Ranked variants of a nanobody designed against a pentapeptide repeat protein

The starting design was a 123-residue nanobody (VHH) modelled against a helix and neighboring loops of a pentapeptide repeat family protein from Pseudomonadota.

Target sequence: MHARMRDTGGNMDVEMVLKNLQGDKAVHGENLSGLDFSGQDLSGADLSGCDLSGCNFRDAKLTSSDLSDCNLQKSDFRGADLSLANLYNSDLTGAKLRRANLTHANRTMAKITKWAMKGAYITGPTAYTE

Starting nanobody: EVQLLESGGGEVQPGGSLRLSCAASGFTFRRSLMIWYRQAPGKQREWVSTIAQWGFTVYAESVKGRFTISRDNAKNTLYLQMSSLRAEDTAVYYCAKKVFPSSLKPSDSSYVWGQGTLVTVKP

A model of the two together, with the target as the first chain:
């Protein structure tokens, strides 16, 4: 499947990202803006330092993922499970977080507006306590 | 390949202490959430404690106040300091890590487990 031709030669599509994460590998410092990860199980994924702006993470499982130092501007996390995720120093300006589970997520130094936090959960179930 | 090796188990009197270690390799330890589980004879595996990459810790009610999870990222080692041990803490203790599945079925979850280390608290 050839989604979109890469103008810079450095962009990945969703399938490449998932393949590169196999075996607990990391995907660091990549331009992944605009990709559609909706419904994907990215639990434990290491995506630190990536440009994930405008990504669709609706209903994705991101439990214990590392999203530190990411550009997450205008990303869509509605219904996503970010419990225990590391959002350290990430930019979520303009992100949508309605019904997102942020229980025990590390939001230190994260840029999240009060409007984005409306409707998000900071108390709820976590995947690793059951 | 992710590998976990527990050690430090043994026999101890009630009220005693033990420190379990889990040597980790094959992944970026400092960026990984780590977990202790235990399994008593004839019981299902039971969650004990979790430590996040940034140091956040959470404990099962049955061990809160008695067990301390910690990590040394320079040594790729997870620890469980157990104190005030009771007969009901007798179990094989496992460290665990959730790994990204090797398939493109993203709903799959998998853990890598160590071989376990036996803790026996005498009656």
């Amino acid at each position: 499947m050839h989604a979109r031709m890469r103008d810079t030669g450095g962009n990945m599509d969703v399938e490449m990202v998932l393949k590169n994460l196999q075996g607990d590998k990391a995907v660091h410092g990549e331009n992944l803006s605009g990709l559609d990860f909706s419904g994907q199980d990215l639990s434990g994924a290491d995506l630190s330092g990536c440009d994930l702006s405008g990504c669709n993470f609706r209903d994705a499982k991101l439990t214990s993922s590392d999203l530190s130092d990411c550009n997450l501007q205008k990303s869509d996390f509605r219904g996503a499970d970010l419990s225990l995720a590391n959002l350290y120093n990430s930019d979520l300006t303009g992100a949508k977080l309605r019904r997102a589970n942020l229980t025990h997520a590390n939001r230190t130094m994260a840029k999240i507006t009060k409007w984005a936090m409306k409707g998000a959960y900071i108390t709820g179930p976590t995947a690793y306590t059951e | 390949e992710v590998q976990l090796l527990e050690s430090g188990g043994g026999e101890v009197q009630p009220g005693g202490s033990l420190r379990l270690s889990c040597a980790a390799s094959g992944f970026t330890f400092r960026r990984s959430l780590m977990i202790w589980y235990r399994q008593a004879p004839g019981k299902q595996r039971e969650w004990v404690s979790t430590i996040a990459q940034w140091g956040f810790t959470v404990y099962a009610e049955s061990v809160k106040g008695r067990f301390t999870i910690s990590r040394d990222n320079a040594k790729n080692t997870l620890y469980l300091q157990m104190s005030s041990l009771r007969a009901e803490d007798t179990a094989v203790y496992y460290c665990a890590k959730k790994v990204f599945p090797s398939s493109l079925k993203p709903s799959d979850s998998s853990y890598v487990w160590g071989q376990g280390t036996l803790v026996t608290v005498k009656p």

All structures and effects on binding were computed rather than measured. Numbering is sequential along each chain, and residues belong to the nanobody unless assigned to the target.

In CDR3, Phe100 lay against target Leu18, Leu21 and Leu42. In CDR2, Trp54 covered target loop residues Leu84, Ala85, Asn86, Ala105 and Asn106. Arg31 of CDR1 paired with target aspartates, and several side chains surrounded target Tyr128. Each step mutated the best design so far, called the template, and was compared with it.

Step 1. F100Y added a hydroxyl to the CDR3 ring that touched target Leu18, Leu21 and Leu42. It was predicted to destabilize the complex and was not kept. The variant could not be placed reliably, but a polar group may suit these leucines poorly.

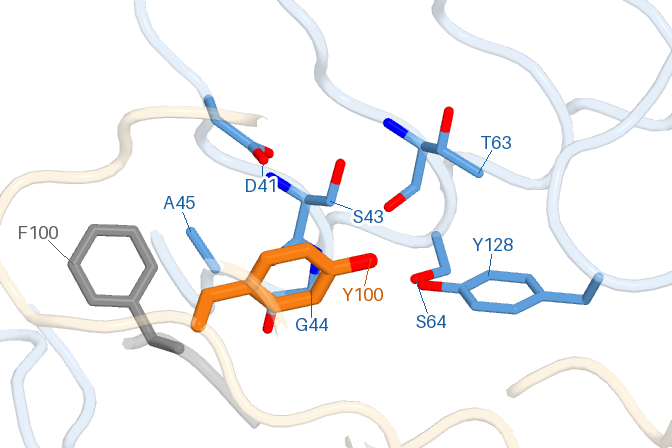
F100Y laid onto the template's pose near target Asp41, Ser43 and Ala45, with the old side chain gray, the new one orange and target residues blue. Here and below, any dashes link polar atoms that lie close in one sampled model; the text goes by what most predictions agree on, which may be fewer bonds.

Step 2. L33E/F100R introduced charges at CDR1 Leu33, which contacted target Ser64, Leu84 and Tyr128, and at Phe100, beside the target leucines. The pair was predicted to be roughly neutral, and the template was unchanged. Glu33 hydrogen-bonded to target Ser64 and Tyr128, while Arg100 lay along target Leu21 and Leu42 and formed a salt bridge with target Asp41. These polar contacts may have offset lost hydrophobic packing.

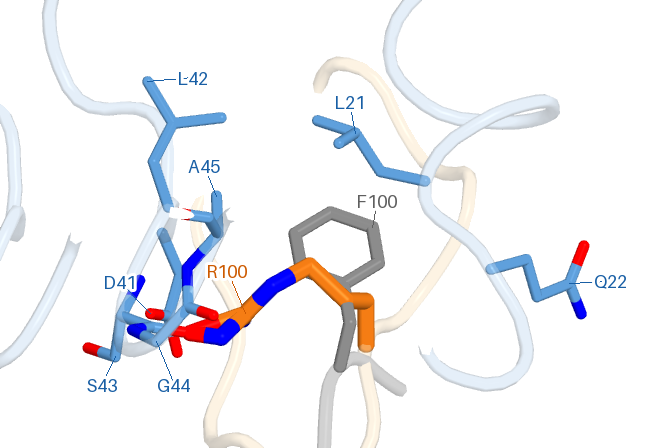
F100R with target Leu21, Asp41, Leu42 and Ser43.

Step 3. F56A/F100I removed two aromatic rings: that of CDR2 Phe56, against target Leu84 and His104, and that of Phe100, on the target's leucine patch. The calculation disfavored the variant, which was dropped. Its pose was uncertain, and neither mutation could be blamed individually.

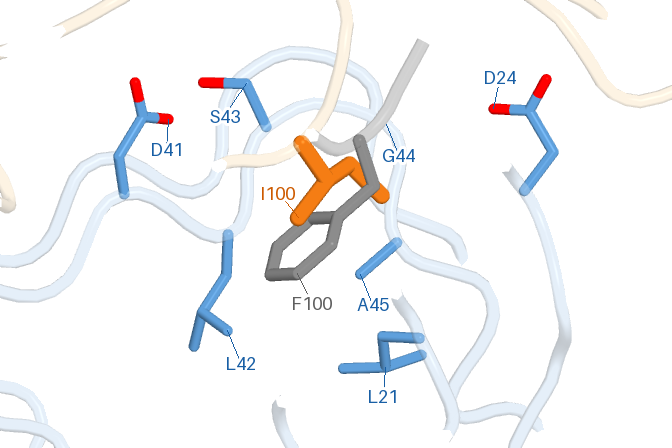
F100I with target Leu21, Leu42 and Ala45.

Step 4. F100Y/L104G placed tyrosine at the leucine patch and removed the side chain of CDR3 Leu104, which touched target Leu18. This combination was expected to reduce affinity and was set aside. No dependable pose emerged, and because F100Y alone was also disfavored, the contribution of L104G remained unclear.

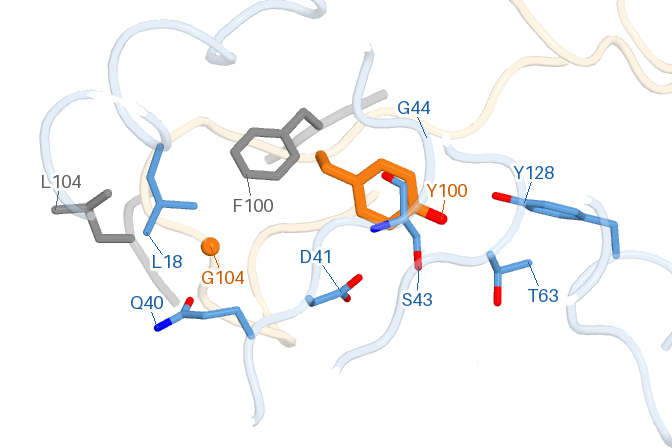
F100Y/L104G laid onto the template's pose near target Leu18, Gln40 and Asp41.

Step 5. P101I/K105E altered CDR3, where Pro101 grazed target Gln22 and Lys105 had no consistent partner. The mutations were predicted to stabilize the complex greatly, and the variant became the template. Ile101 remained peripheral, but Glu105 rested against target Gln22 and made a backbone hydrogen bond with it. Ser102 gained a further bond to that glutamine, the Phe100 backbone bonded to that of target Gly23, and Leu104 reached target Glu15. Some packing was lost elsewhere. Removing proline may have let the loop settle more closely, although the two mutations were not separated.

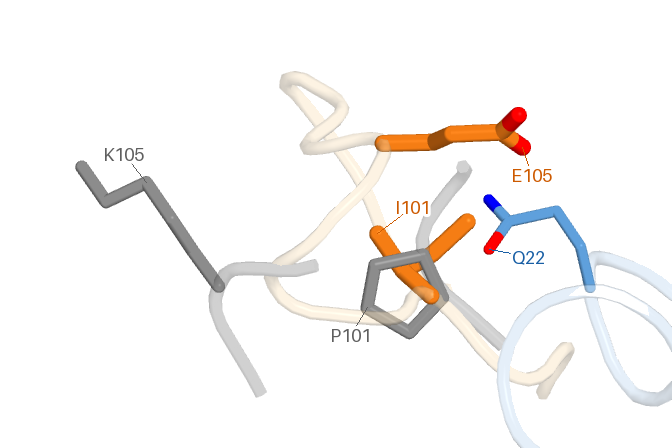
P101I/K105E with target Gln22.

Step 6. K98S/F100R replaced CDR3 Lys98, which lay against target Ser43 and Tyr128, and Phe100, whose packing now extended to target Gln22 and Ala45. The change was predicted to be strongly deleterious and was rejected. No reliable pose was available to explain the contrast with step 2, where Arg100 had a different template and accompanying mutation.

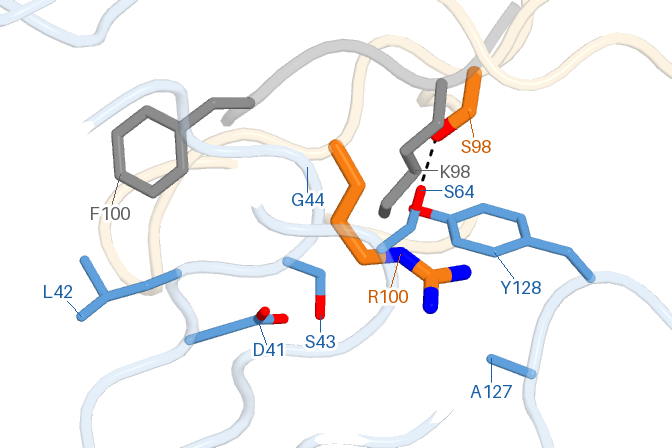
K98S/F100R with target Asp41, Ser43 and Tyr128.

Step 7. G26N/Q53P changed CDR1 Gly26, in marginal contact with target Asp24, and CDR2 Gln53, which skimmed target Asp66 and Asn86. Favored by the calculation, both mutations entered the template. Asn26 stayed marginal, and Pro53 made no persistent contact. Framework Tyr37 gained a hydrogen bond to the backbone of target Thr129, while Lys97 lost its salt bridge to target Asp24. These contacts did not clearly explain the gain; proline may have stiffened the loop carrying Trp54.

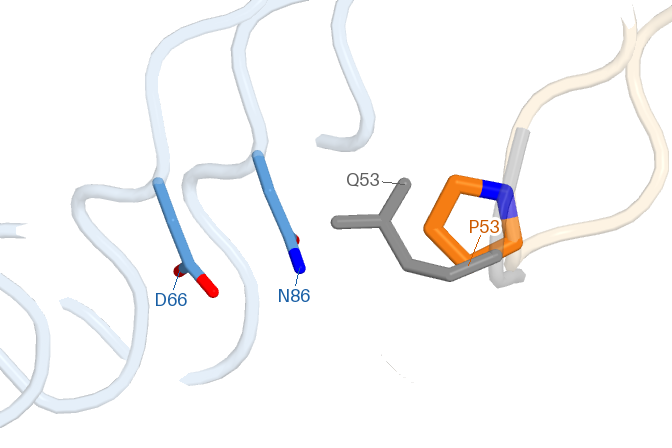
Q53P with target Asp66 and Asn86.

Step 8. R31K/F100Y combined tyrosine at the leucine patch with replacement of Arg31, which bonded to target Ser48, Asp66 and Ser68. The pair was predicted to be harmful and was not retained. Lys31 formed salt bridges with target Asp46 and Asp66 but lacked the serine hydrogen bonds. Tyr100 kept most of the ring's packing and bonded to the backbone of target Asp41. Lysine's more limited hydrogen bonding may have mattered, as may the tyrosine already disfavored in step 1.

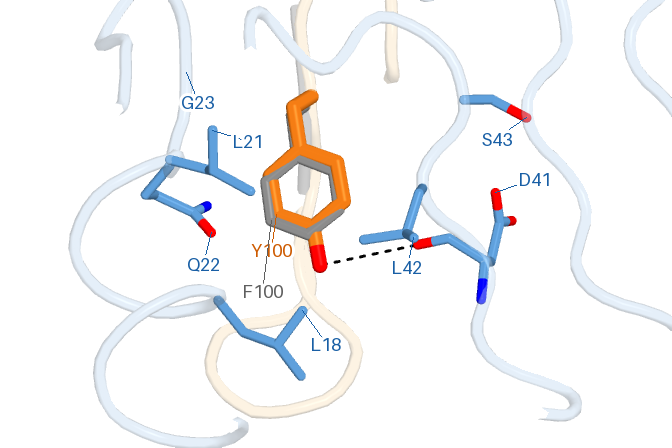
F100Y with target Leu18, Leu21, Asp41 and Leu42.

Step 9. F56V shortened the CDR2 side chain that contacted target Leu84, His104 and Tyr128. This single mutation was expected to enhance affinity and was carried forward. Val56 touched only target His104, but Trp54 gained a hydrogen bond to that residue's backbone, Leu33 regained target Ser64, and Thr50 met target Tyr128 as Val58 left it. The smaller side chain probably allowed its neighbors to fit more closely.

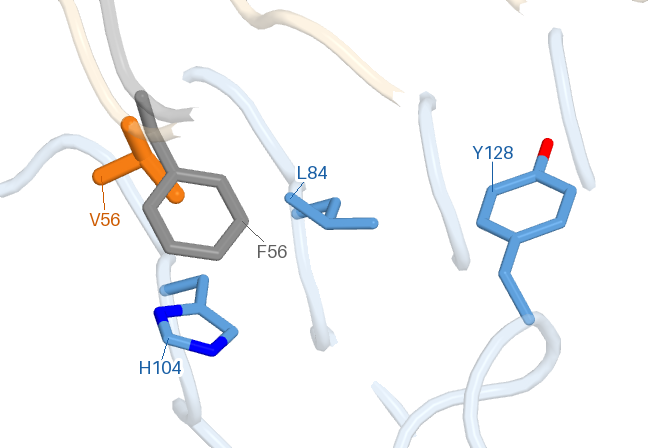
F56V with target Leu84, His104 and Tyr128.

Step 10. S102L/S103Q enlarged two CDR3 residues: Ser102, hydrogen-bonded to target Gln22, and Ser103, which had no regular contact. The calculation strongly disfavored the variant, so the template stood. Leu102 lay against target Glu15 and Leu18 instead, and Gln103 engaged target Gln40 and Asp41. The nanobody shifted, and Arg31 lost its salt bridge to target Asp66. The new packing apparently could not replace these polar anchors.

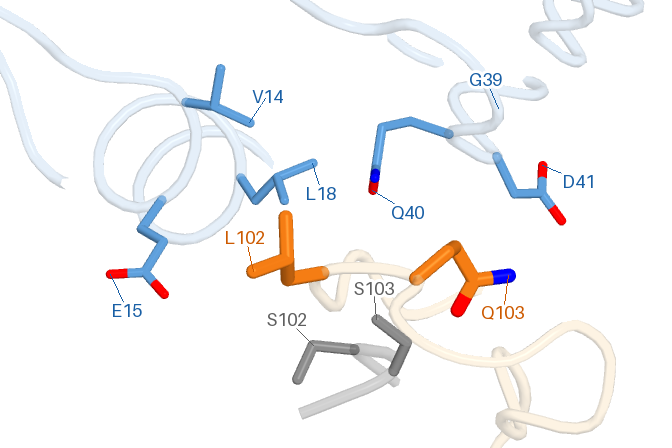
S102L/S103Q near target Glu15, Leu18, Gln40 and Asp41, with the template laid onto the new pose.

Step 11. R31K/W54A changed Arg31, bonded to target Asp66 and Ser68, and Trp54, which spanned the target loops around Leu84 and His104. A large destabilization of the complex was predicted, and the variant was discarded. It had no trustworthy pose. Loss of the broad indole surface was a plausible cause, though W54A was not examined alone.

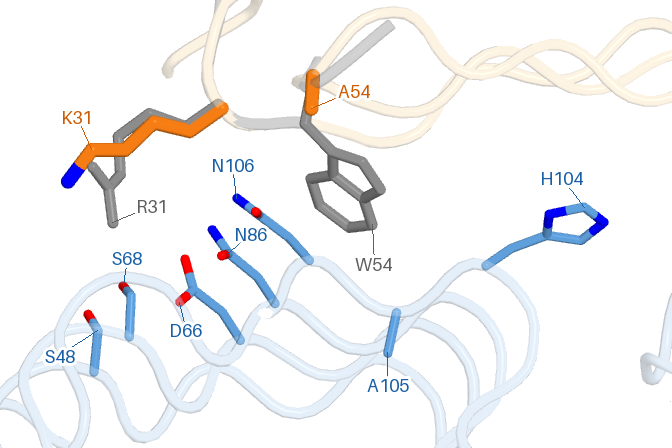
R31K/W54A laid onto the template's pose near target Asp66, Ser68, Asn86 and His104.

Step 12. L33D/L104Q put polar residues in place of Leu33, against target Ser64 and Leu84, and Leu104, against target Glu15 and Leu18. The pair was expected to reduce affinity sharply and was not adopted. Asp33 hydrogen-bonded to target Ser64, but Gln104 made no lasting contact, and Ser102 and Glu105 lost their backbone bonds with target Gln22. Reduced hydrophobic packing and a loosened CDR3 may both have contributed.

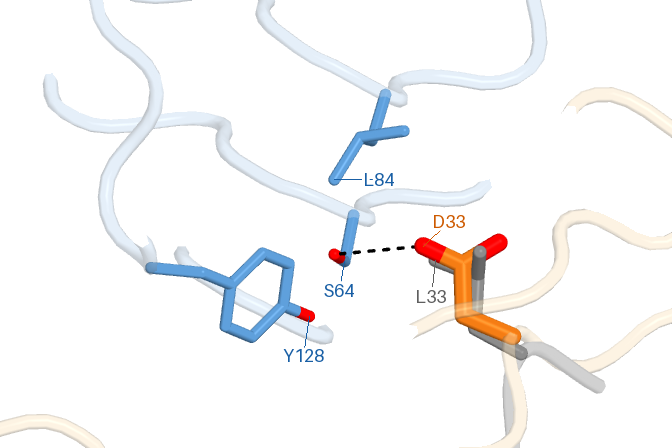
L33D with target Ser64, Leu84 and Tyr128.

Step 13. T50E/I101T replaced CDR2 Thr50, beside target Tyr128, and Ile101, which only brushed target Gln22. Predicted to be very harmful, the mutations were left out. Glu50 kept the tyrosine contact and bonded to target Ser64, while Thr101 stayed peripheral. The pose moved, however: Arg31 exchanged target Asp66 for Asp46, and Leu33 left target Leu84. Accommodating a longer, charged residue at position 50 may have displaced the nanobody.

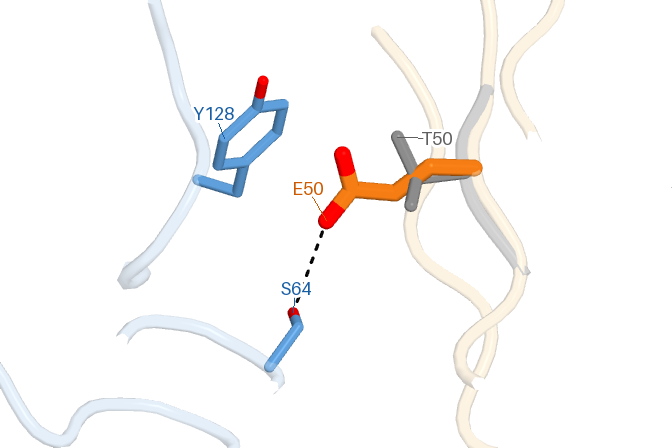
T50E near target Ser64 and Tyr128, with the template laid onto the new pose.

Step 14. L33E/V56F replaced Leu33, on target Ser64 and Leu84, and restored phenylalanine at Val56, on target His104. The combination was predicted to be highly deleterious, and the template was retained. The pose was unresolved. Reversing step 9 probably contributed, and glutamate may have added a penalty, although it had been tolerated alongside F100R in step 2.

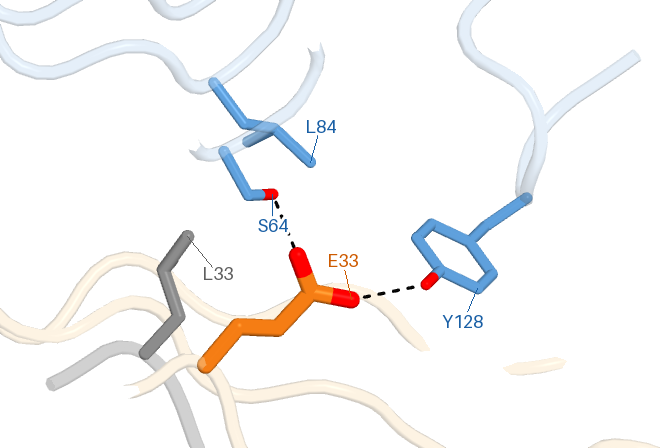
L33E with target Ser64, Leu84 and Tyr128.

Step 15. R31Y/T50M substituted Arg31, the partner of target Asp66 and Ser68, and Thr50, which touched target Tyr128. The variant was predicted to destabilize the complex substantially and was rejected. Met50 contacted target Leu84 and Tyr128, but Tyr31 found no stable partner. Losing the salt bridge probably outweighed any added packing.

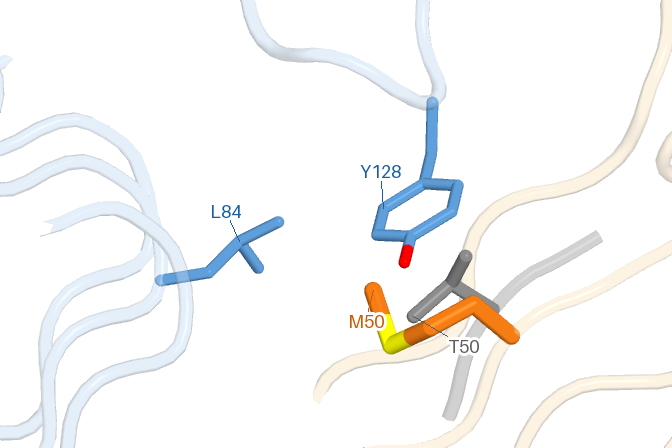
T50M with target Leu84 and Tyr128.

Step 16. V58L/S102T slightly enlarged CDR2 Val58, against target His104, and Ser102, bonded to target Gln22. The calculation disfavored the pair, leaving the template in place. Leu58 additionally reached target Leu84, Thr102 preserved the hydrogen bonds, and Lys97 regained its salt bridge to target Asp24. However, Leu104 lost target Glu15 and Leu18, and Leu33 lost target Ser64, suggesting that the added bulk disturbed packing elsewhere.

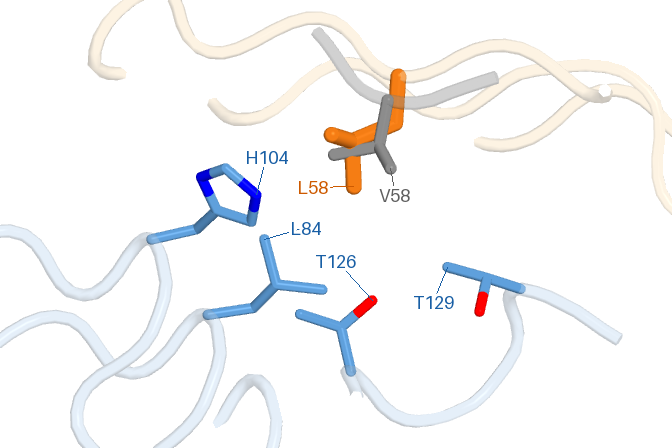
V58L with target Leu84, His104, Thr126 and Thr129.

The highest-ranked design was the step 9 variant, G26N/Q53P/F56V/P101I/K105E. Its interface was modelled with confidence, and the calculation strongly favored it over the starting design.

Final nanobody: EVQLLESGGGEVQPGGSLRLSCAASNFTFRRSLMIWYRQAPGKQREWVSTIAPWGVTVYAESVKGRFTISRDNAKNTLYLQMSSLRAEDTAVYYCAKKVFISSLEPSDSSYVWGQGTLVTVKP

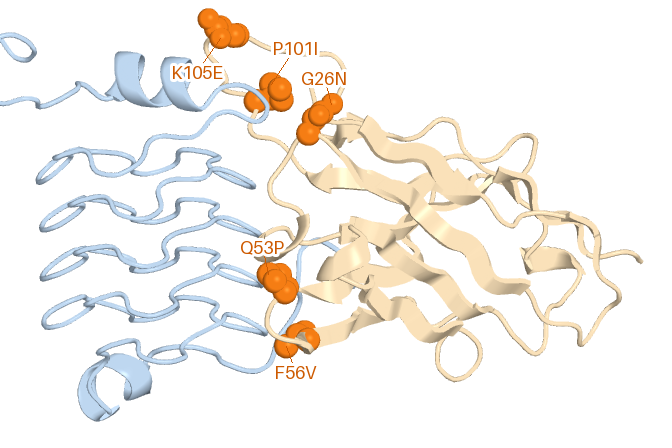
The whole final complex, with the target pale blue, the nanobody pale orange and side chains that differ from the start as orange spheres.

Against this target, the predictions favored hydrophobic anchors supported by specific polar contacts. In CDR3, these were Phe100 on target Leu18, Leu21 and Leu42, Leu104 on the target helix, and a small Ser102 with Glu105 at target Gln22. In CDR2, they favored a broad Trp54 across the target loops and a compact valine, rather than phenylalanine, at position 56 beside target His104. The preferred design also kept Arg31 at target Asp66 and Ser68, Leu33 at target Leu84, and a small Thr50 at target Tyr128.

The predictions argued against tyrosine at position 100. Less conclusively, because these mutations came in pairs, they also argued against replacing Arg31, Trp54 or Leu104 and against enlarging positions 50 or 102. An acidic residue at 33 and arginine at 100 were tolerated only together, and new contacts generally did not help when established anchors were lost.